Mutations in a minibinder designed against PqqD

The target was the pyrroloquinoline quinone biosynthesis peptide chaperone PqqD from a Pseudonocardiales bacterium.

Target sequence: MTAAALSLTDRPRLRRGVRAATDPLTDETVLLFPEGVLILNETAAAVVRQCDGCHSVADVVQAVGEVYDDVAVEDVMSLLRDLIAQNLLVADRE

Starting binder sequence: NFNNSFFPAKLYPFDSEPGAPLGRLLRSLIRKAFLERPEGEEVPEEERQEILSYARIFAKIMRKAEAAAQ

Structure prediction before any mutation:
Amino acid sequence: MTAAALSLTDRPRLRRGVRAATDPLTDETVLLFPEGVLILNETAAAVVRQCDGCHSVADVVQAVGEVYDDVAVEDVMSLLRDLIAQNLLVADRE
Amino acid sequence: NFNNSFFPAKLYPFDSEPGAPLGRLLRSLIRKAFLERPEGEEVPEEERQEILSYARIFAKIMRKAEAAAQ
């Protein structure tokens, strides 16, 4: 799946070998993978937390919208496309 | 409040100096724990915490070097 092909019905998940972890000392969430470490801000971490292969992109937007105000679908899509382009996320079609 | 999803993601590659020696160790530990382990097996908490503690040190090294270059 290319980043440009991502749709609201796709189900994103972290690529095999990528794990999210939150540092209890700093409260920072990071993605750990063989190539490096990616530091996430709070809102990116909230989106990634929902990316378990069982939630559509639409479900992810709705879940994040329960916690944050003014969640734009396009902001979530932009983040997910960026993570796919970096080979950290994959999205399964319905 | 959900308006800043784009800039704060900061990538530190494990092959970048000055962190590359620790980065190579982290790559090996991460491959063993998260990639080579049979799918569905839990990663022991001790192993996860070891990786996270090294990743914290790596990120600190990279941030310090980044700041010094400015």

All structures and outcomes below were predicted by computation, and none was measured.

Round 1 introduced P8N, K32E and K60E into the starting binder. P8, in a loop, rested against target N41, while the two helical lysines had no steady contact with the target. The variant ranked better and became the current lead. N8 still touched N41 and added a backbone hydrogen bond to it, whereas neither glutamate engaged the target. Replacing proline frees a backbone NH, a plausible source of the gain, although the mutations were not tested separately.

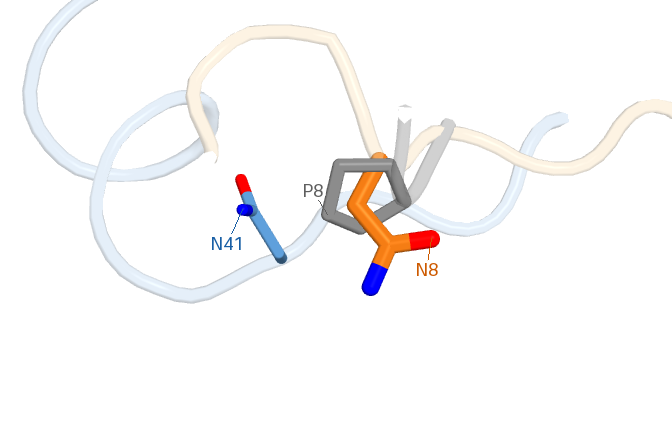
P8N beside target N41, with the old side chain in gray, the new one in orange and target residues in blue. Throughout, dashed lines are the polar contacts of just the one model drawn; a bond that most other predictions lack is treated as absent in the text.

Round 2 combined N8P, K10R and L35V. N8 bonded to target N41, strand residue K10 paired backbones with target I39, and helical L35 lay against target R16 and G17. This combination ranked worse than the current lead. P8 lost the hydrogen bond, R10 kept the pairing, and V35 retained a backbone bond to R16 but lost the packing. Either loss could have contributed.

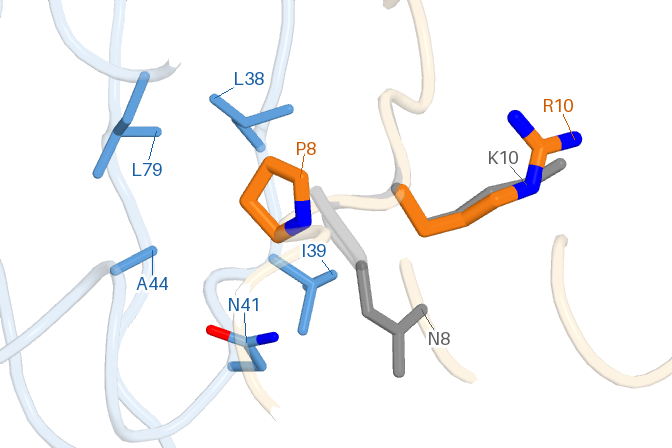
N8P and K10R near target L38, I39 and N41.

In round 3 the mutations were N1Y, Y12S and F34W. N1 only grazed target D70. Y12, in the strand, paired with target V37 and leaned on V37 and I39, while F34, in the first helix, covered target G17, R19 and L32. The design ranked far worse, and no reliable complex was predicted. Removing the ring at position 12 or enlarging the one at 34 may have spoiled the fit.

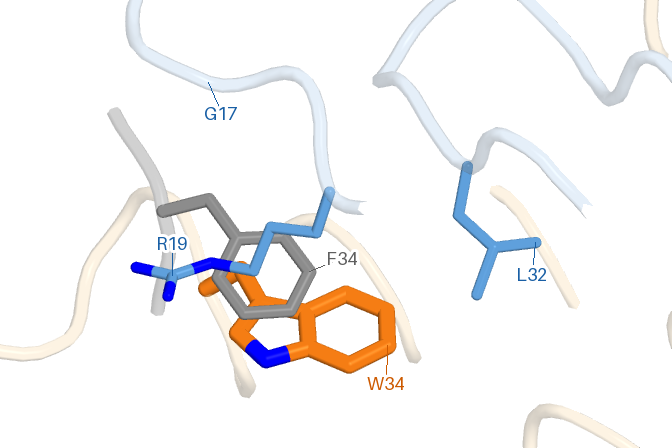
F34W with target G17, R19 and L32.

K10F, I30V and V43D made up round 4. K10 paired with target I39, I30 in the first helix sat against target L32, F33 and P34, and loop residue V43 brushed target R19. Together they were expected to hurt greatly. The binder could not be placed with confidence, so the cause remained uncertain, though valine may have filled the hydrophobic site at position 30 less well.

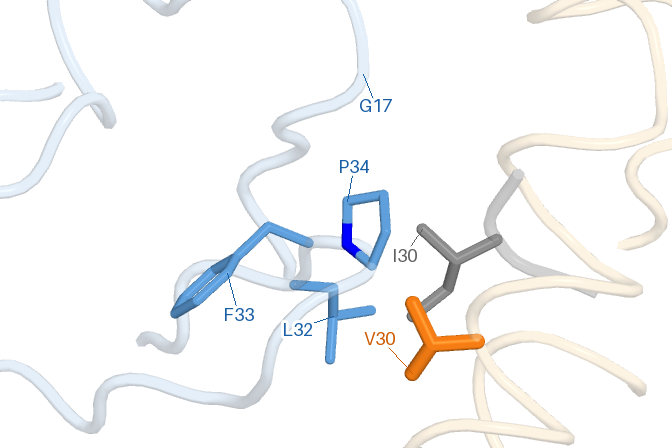
I30V with target G17, L32, F33 and P34.

Round 5 tested K10R alone, at the strand position whose backbone bonded to target I39. The modelled interaction got weaker. Arginine kept both that bond and the positive charge, so the contacts did not explain the decline. This mutation might also have accounted for part of the result in round 2.

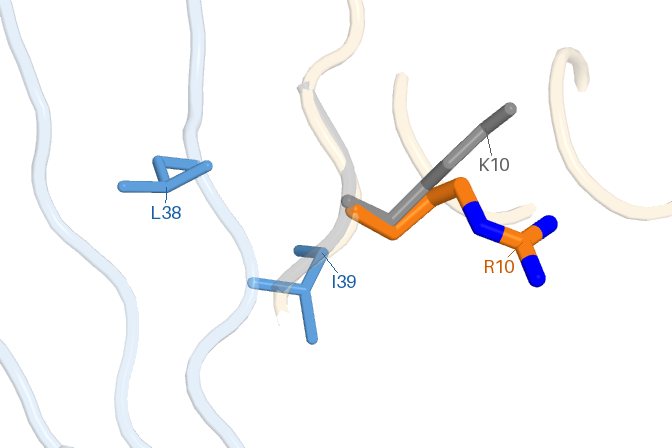
K10R beside target L38 and I39.

Round 6 made the mutation R37K in the loop after the first helix, where the arginine's backbone bonded to target R16. The variant ranked worse. K37 made the same bond, leaving no evident reason for the difference.

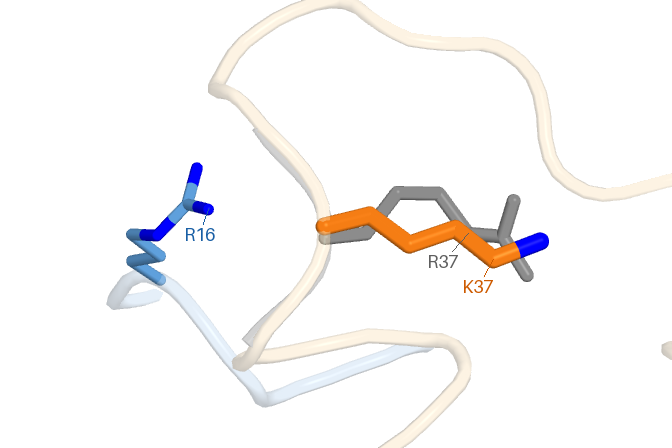
R37K next to target R16.

Round 7 brought together F7Y, Y12M and E36F. Loop residue F7 barely reached target L79, Y12 lay on target V37 and I39, and helical E36 had no stable partner on the target. The set was expected to hurt. Y7 nevertheless nestled against target L38, L40, L79, D82 and L83 and hydrogen-bonded to D82. M12 kept the backbone pairing but lost side-chain contact with V37, and F36 stayed clear of the target. The lost ring at position 12 or an exposed phenylalanine at 36 may have outweighed the new contacts.

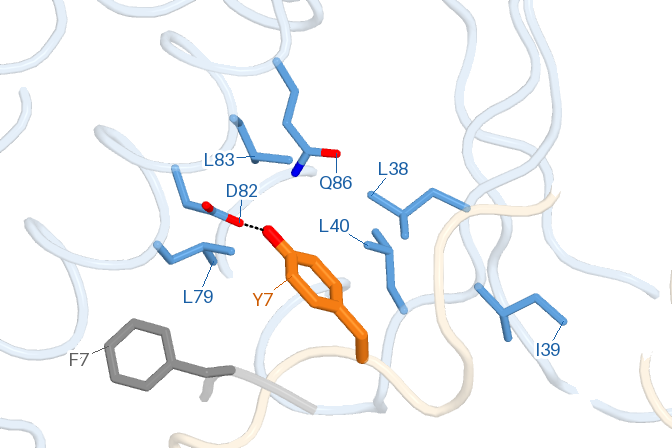
F7Y near target L38, L40, L79, D82 and L83, with the old binder laid onto the new pose.

The mutation in round 8 was F2W. F2, in the N-terminal loop, lay among target T43, V64, Y68 and V71. With tryptophan, the modelled interaction weakened. W2 kept V64 and V71, reached target D70, D75 and V76, and hydrogen-bonded to D75, but it left T43 and Y68. Binder R56 also stopped packing against target D23. The larger ring apparently had to sit differently, and its hydrogen bond did not compensate.

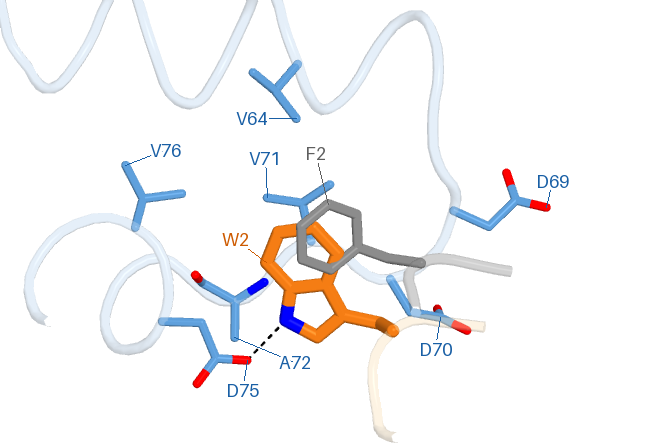
F2W among target V64, D70, V71, D75 and V76.

Round 9 introduced F14H just past the binder's strand. F14 spread across the target's P34, E35, G36 and V37 and shared a backbone hydrogen bond with E35. The variant ranked far worse and yielded no dependable pose. The smaller, more polar histidine ring was probably a poor cover for this turn in the target.

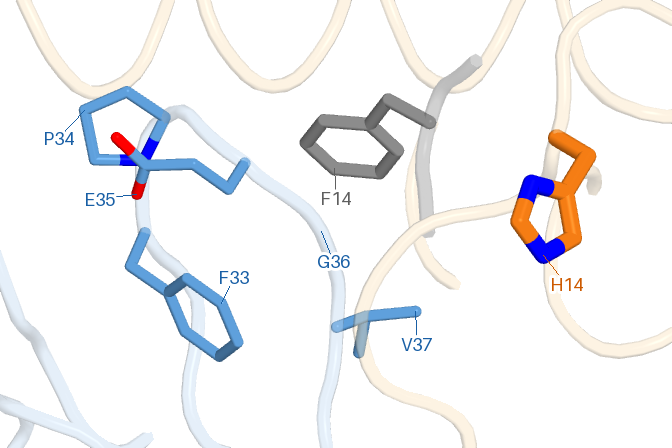
F14H at target F33 to V37, with the variant laid onto the earlier design's pose.

Round 10 tried F14Y, adding a hydroxyl to the ring that covered target P34 to V37. The modelled interaction became much weaker. Y14 retained that packing and bonded to the backbones of target F33 and G36, and binder A59 gained contact with target I39. However, the backbone bond to E35 disappeared, binder R27 and I30 came off target P34, and I30 also left F33. Accommodating the hydroxyl seemed to disturb the neighboring helix contacts.

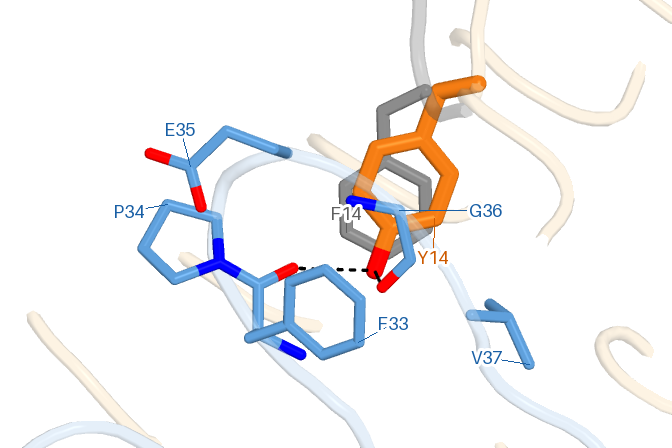
F14Y against target F33, P34, E35, G36 and V37.

In round 11, F7L replaced the loop phenylalanine that lightly touched target L79. This was expected to hurt. L7 settled against target A44 and L79, while binder R56 lost its packing on target D23. The local contacts offered no clear explanation.

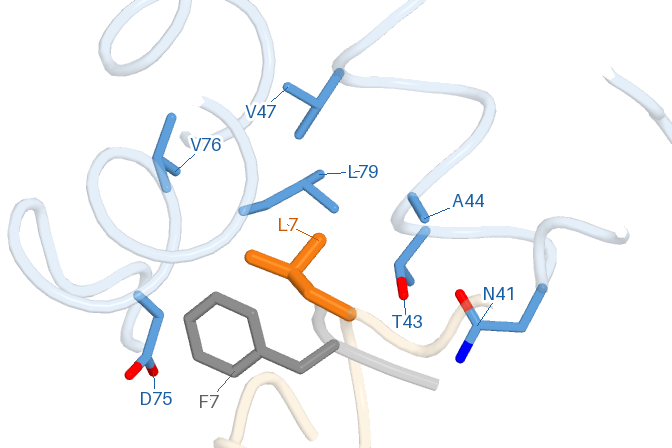
F7L near target A44 and L79, with the old binder laid onto the new pose.

Round 12 combined F2L, F34Q and R56Q. F2 contacted target T43, V64, Y68 and V71, F34 covered target G17, R19 and L32, and R56 in the second helix formed a salt bridge with target D23. The design ranked far worse, with no trustworthy placement on the target. Giving up aromatic packing and a charge pair together was probably too costly, but the share of each mutation was unknown.

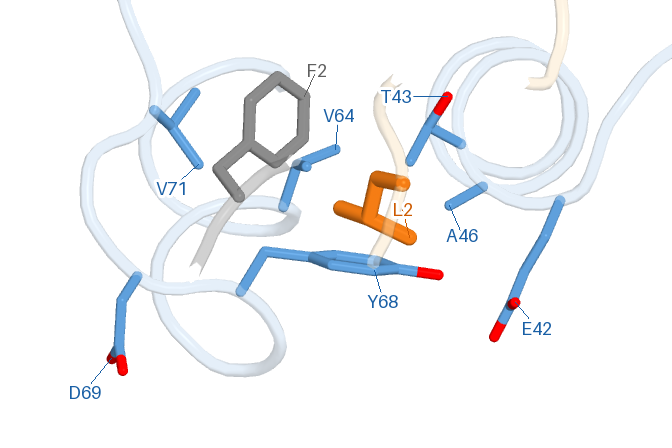
F2L near target T43, V64, Y68 and V71, with the variant laid onto the earlier design's pose.

Round 13 tested F14L, again at the ring lying over target P34 to V37. Leucine was expected to hurt substantially. It preserved the backbone bond to target E35 and the packing on E35 and G36, but no longer reached P34 or V37. Binder N8 also lost its packing on target N41. Hydrophobicity alone thus seemed insufficient, and the turn appeared to need a broad, flat ring.

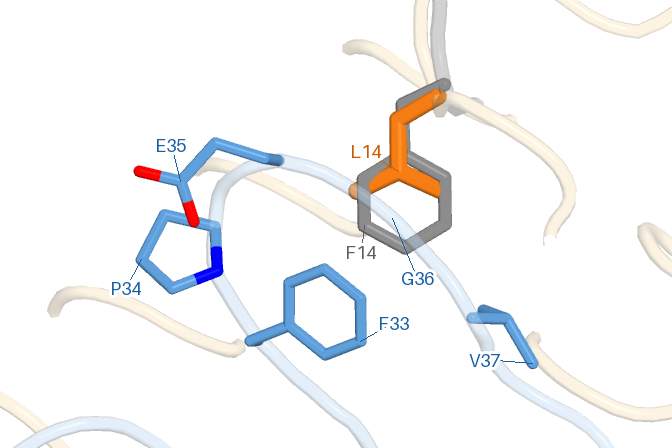
F14L against target F33 to V37.

Round 14 introduced R48F in the second helix, where the arginine sat close to the like-charged target R19. The modelled interaction got stronger, and this variant became the current lead, retaining the round 1 mutations. F48 packed against target A21, so a likely repulsion had been exchanged for a nonpolar contact. The N-terminal loop also rearranged, with binder F2 reaching target S78 and binder N4 touching target D75 and bonding to its backbone. Binder R56 lost its packing on target D23 but kept the salt bridge.

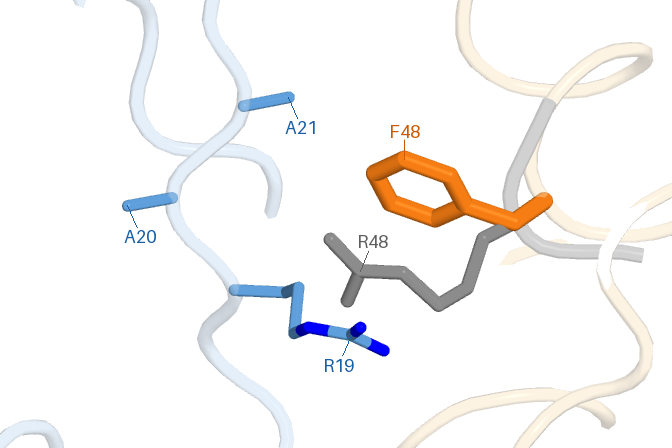
R48F beside target R19, A20 and A21.

Round 15 made the mutations L35W, P38W and E39G. L35 rested on target R16 and G17 and bonded to R16 through its backbone, while loop residues P38 and E39 only skimmed R16. The result ranked far worse than the current lead. W35 kept the packing and reached target P34, and W38 and G39 remained marginal. Binder A55 gained contact with target L32, but the backbone bonds from positions 35 and 37 to R16 were lost, as were binder R31's contact with P34 and N4's bond to target D75. Added bulk or a more flexible loop may have unsettled the end of the helix.

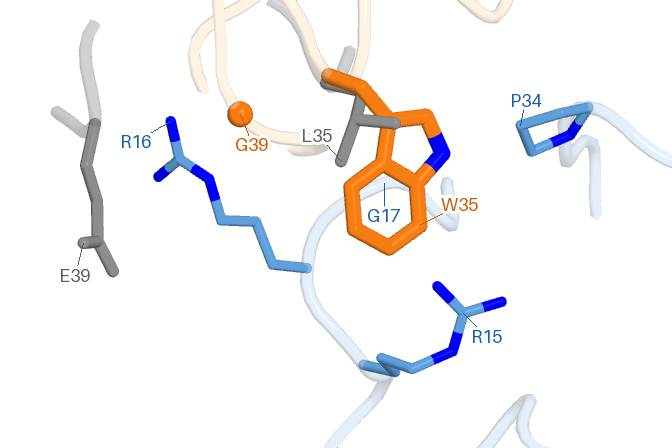
L35W and E39G near target R16, G17 and P34.

Round 16 tested A59D in the second helix, where alanine made only slight contact with target I39. The modelled interaction was much weaker. D59 pressed against I39 and the pose shifted, with binder F2 moving from target S78, L79 and D82 to T43, V47 and V64. Placing a carboxylate against a hydrophobic side chain probably carried a desolvation cost.

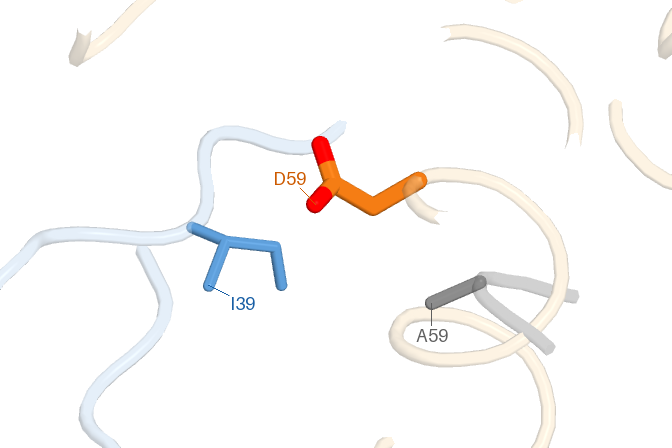
A59D next to target I39.

Round 17 combined F7Q, P13Y and F14Q. In the current lead, F7 sat among target T43, A44, V47, D75, V76 and L79. P13 grazed target E35 and G36, and F14 covered target P34 to V37. The variant ranked far worse. Q7 held no steady contact, Y13 remained peripheral, and binder F2 moved into part of the site F7 had vacated. Q14 bonded to the backbones of target F33, E35 and G36 but lost packing on P34 and V37. Polar side chains appeared to be poor substitutes for these rings, although their effects were not separated.

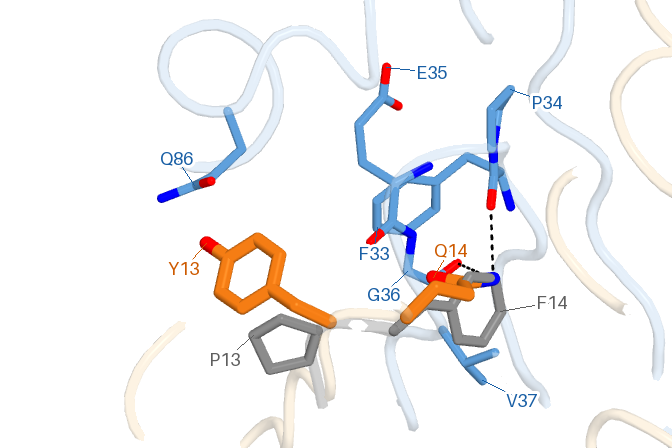
F14Q and P13Y near target F33 to V37 and Q86.

The best design was that of round 14, carrying P8N, K32E, R48F and K60E. It ranked far better than the starting binder, and its interface was predicted with confidence.

Final binder sequence: NFNNSFFNAKLYPFDSEPGAPLGRLLRSLIREAFLERPEGEEVPEEEFQEILSYARIFAEIMRKAEAAAQ

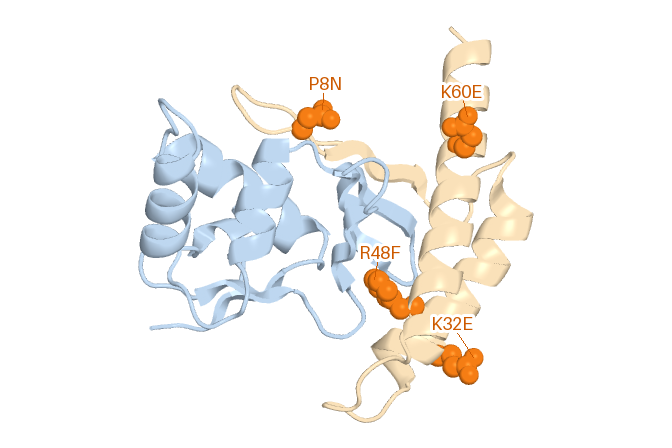
The final complex, with the target in pale blue, the binder in pale orange and side chains that differ from the start as orange spheres.

Overall, the predictions favored a binder that paired backbones with the target through N8, K10, Y12 and F14, which bonded to target N41, I39, V37 and E35 respectively. Phenylalanine was preferred at position 14, where histidine, tyrosine and leucine each ranked far worse. It also outranked tryptophan at position 2 and leucine at position 7, both facing the target's helices, and arginine at position 48, near target R19 and A21.

The favored model also placed hydrophobic L11, I30, F34 and L35 against the target's L32, F33, L38 and R16 to R19 region, and paired binder R56 and R63 with target D23 and E28, although none of these binder residues was tested alone. The predictions favored keeping K10 and R37, and a small, uncharged residue at position 59. They argued against proline at position 8, though only in combined mutations, and against positive charge near target R19, negative charge against target I39, and trading well-fitted nonpolar packing for extra hydrogen bonds.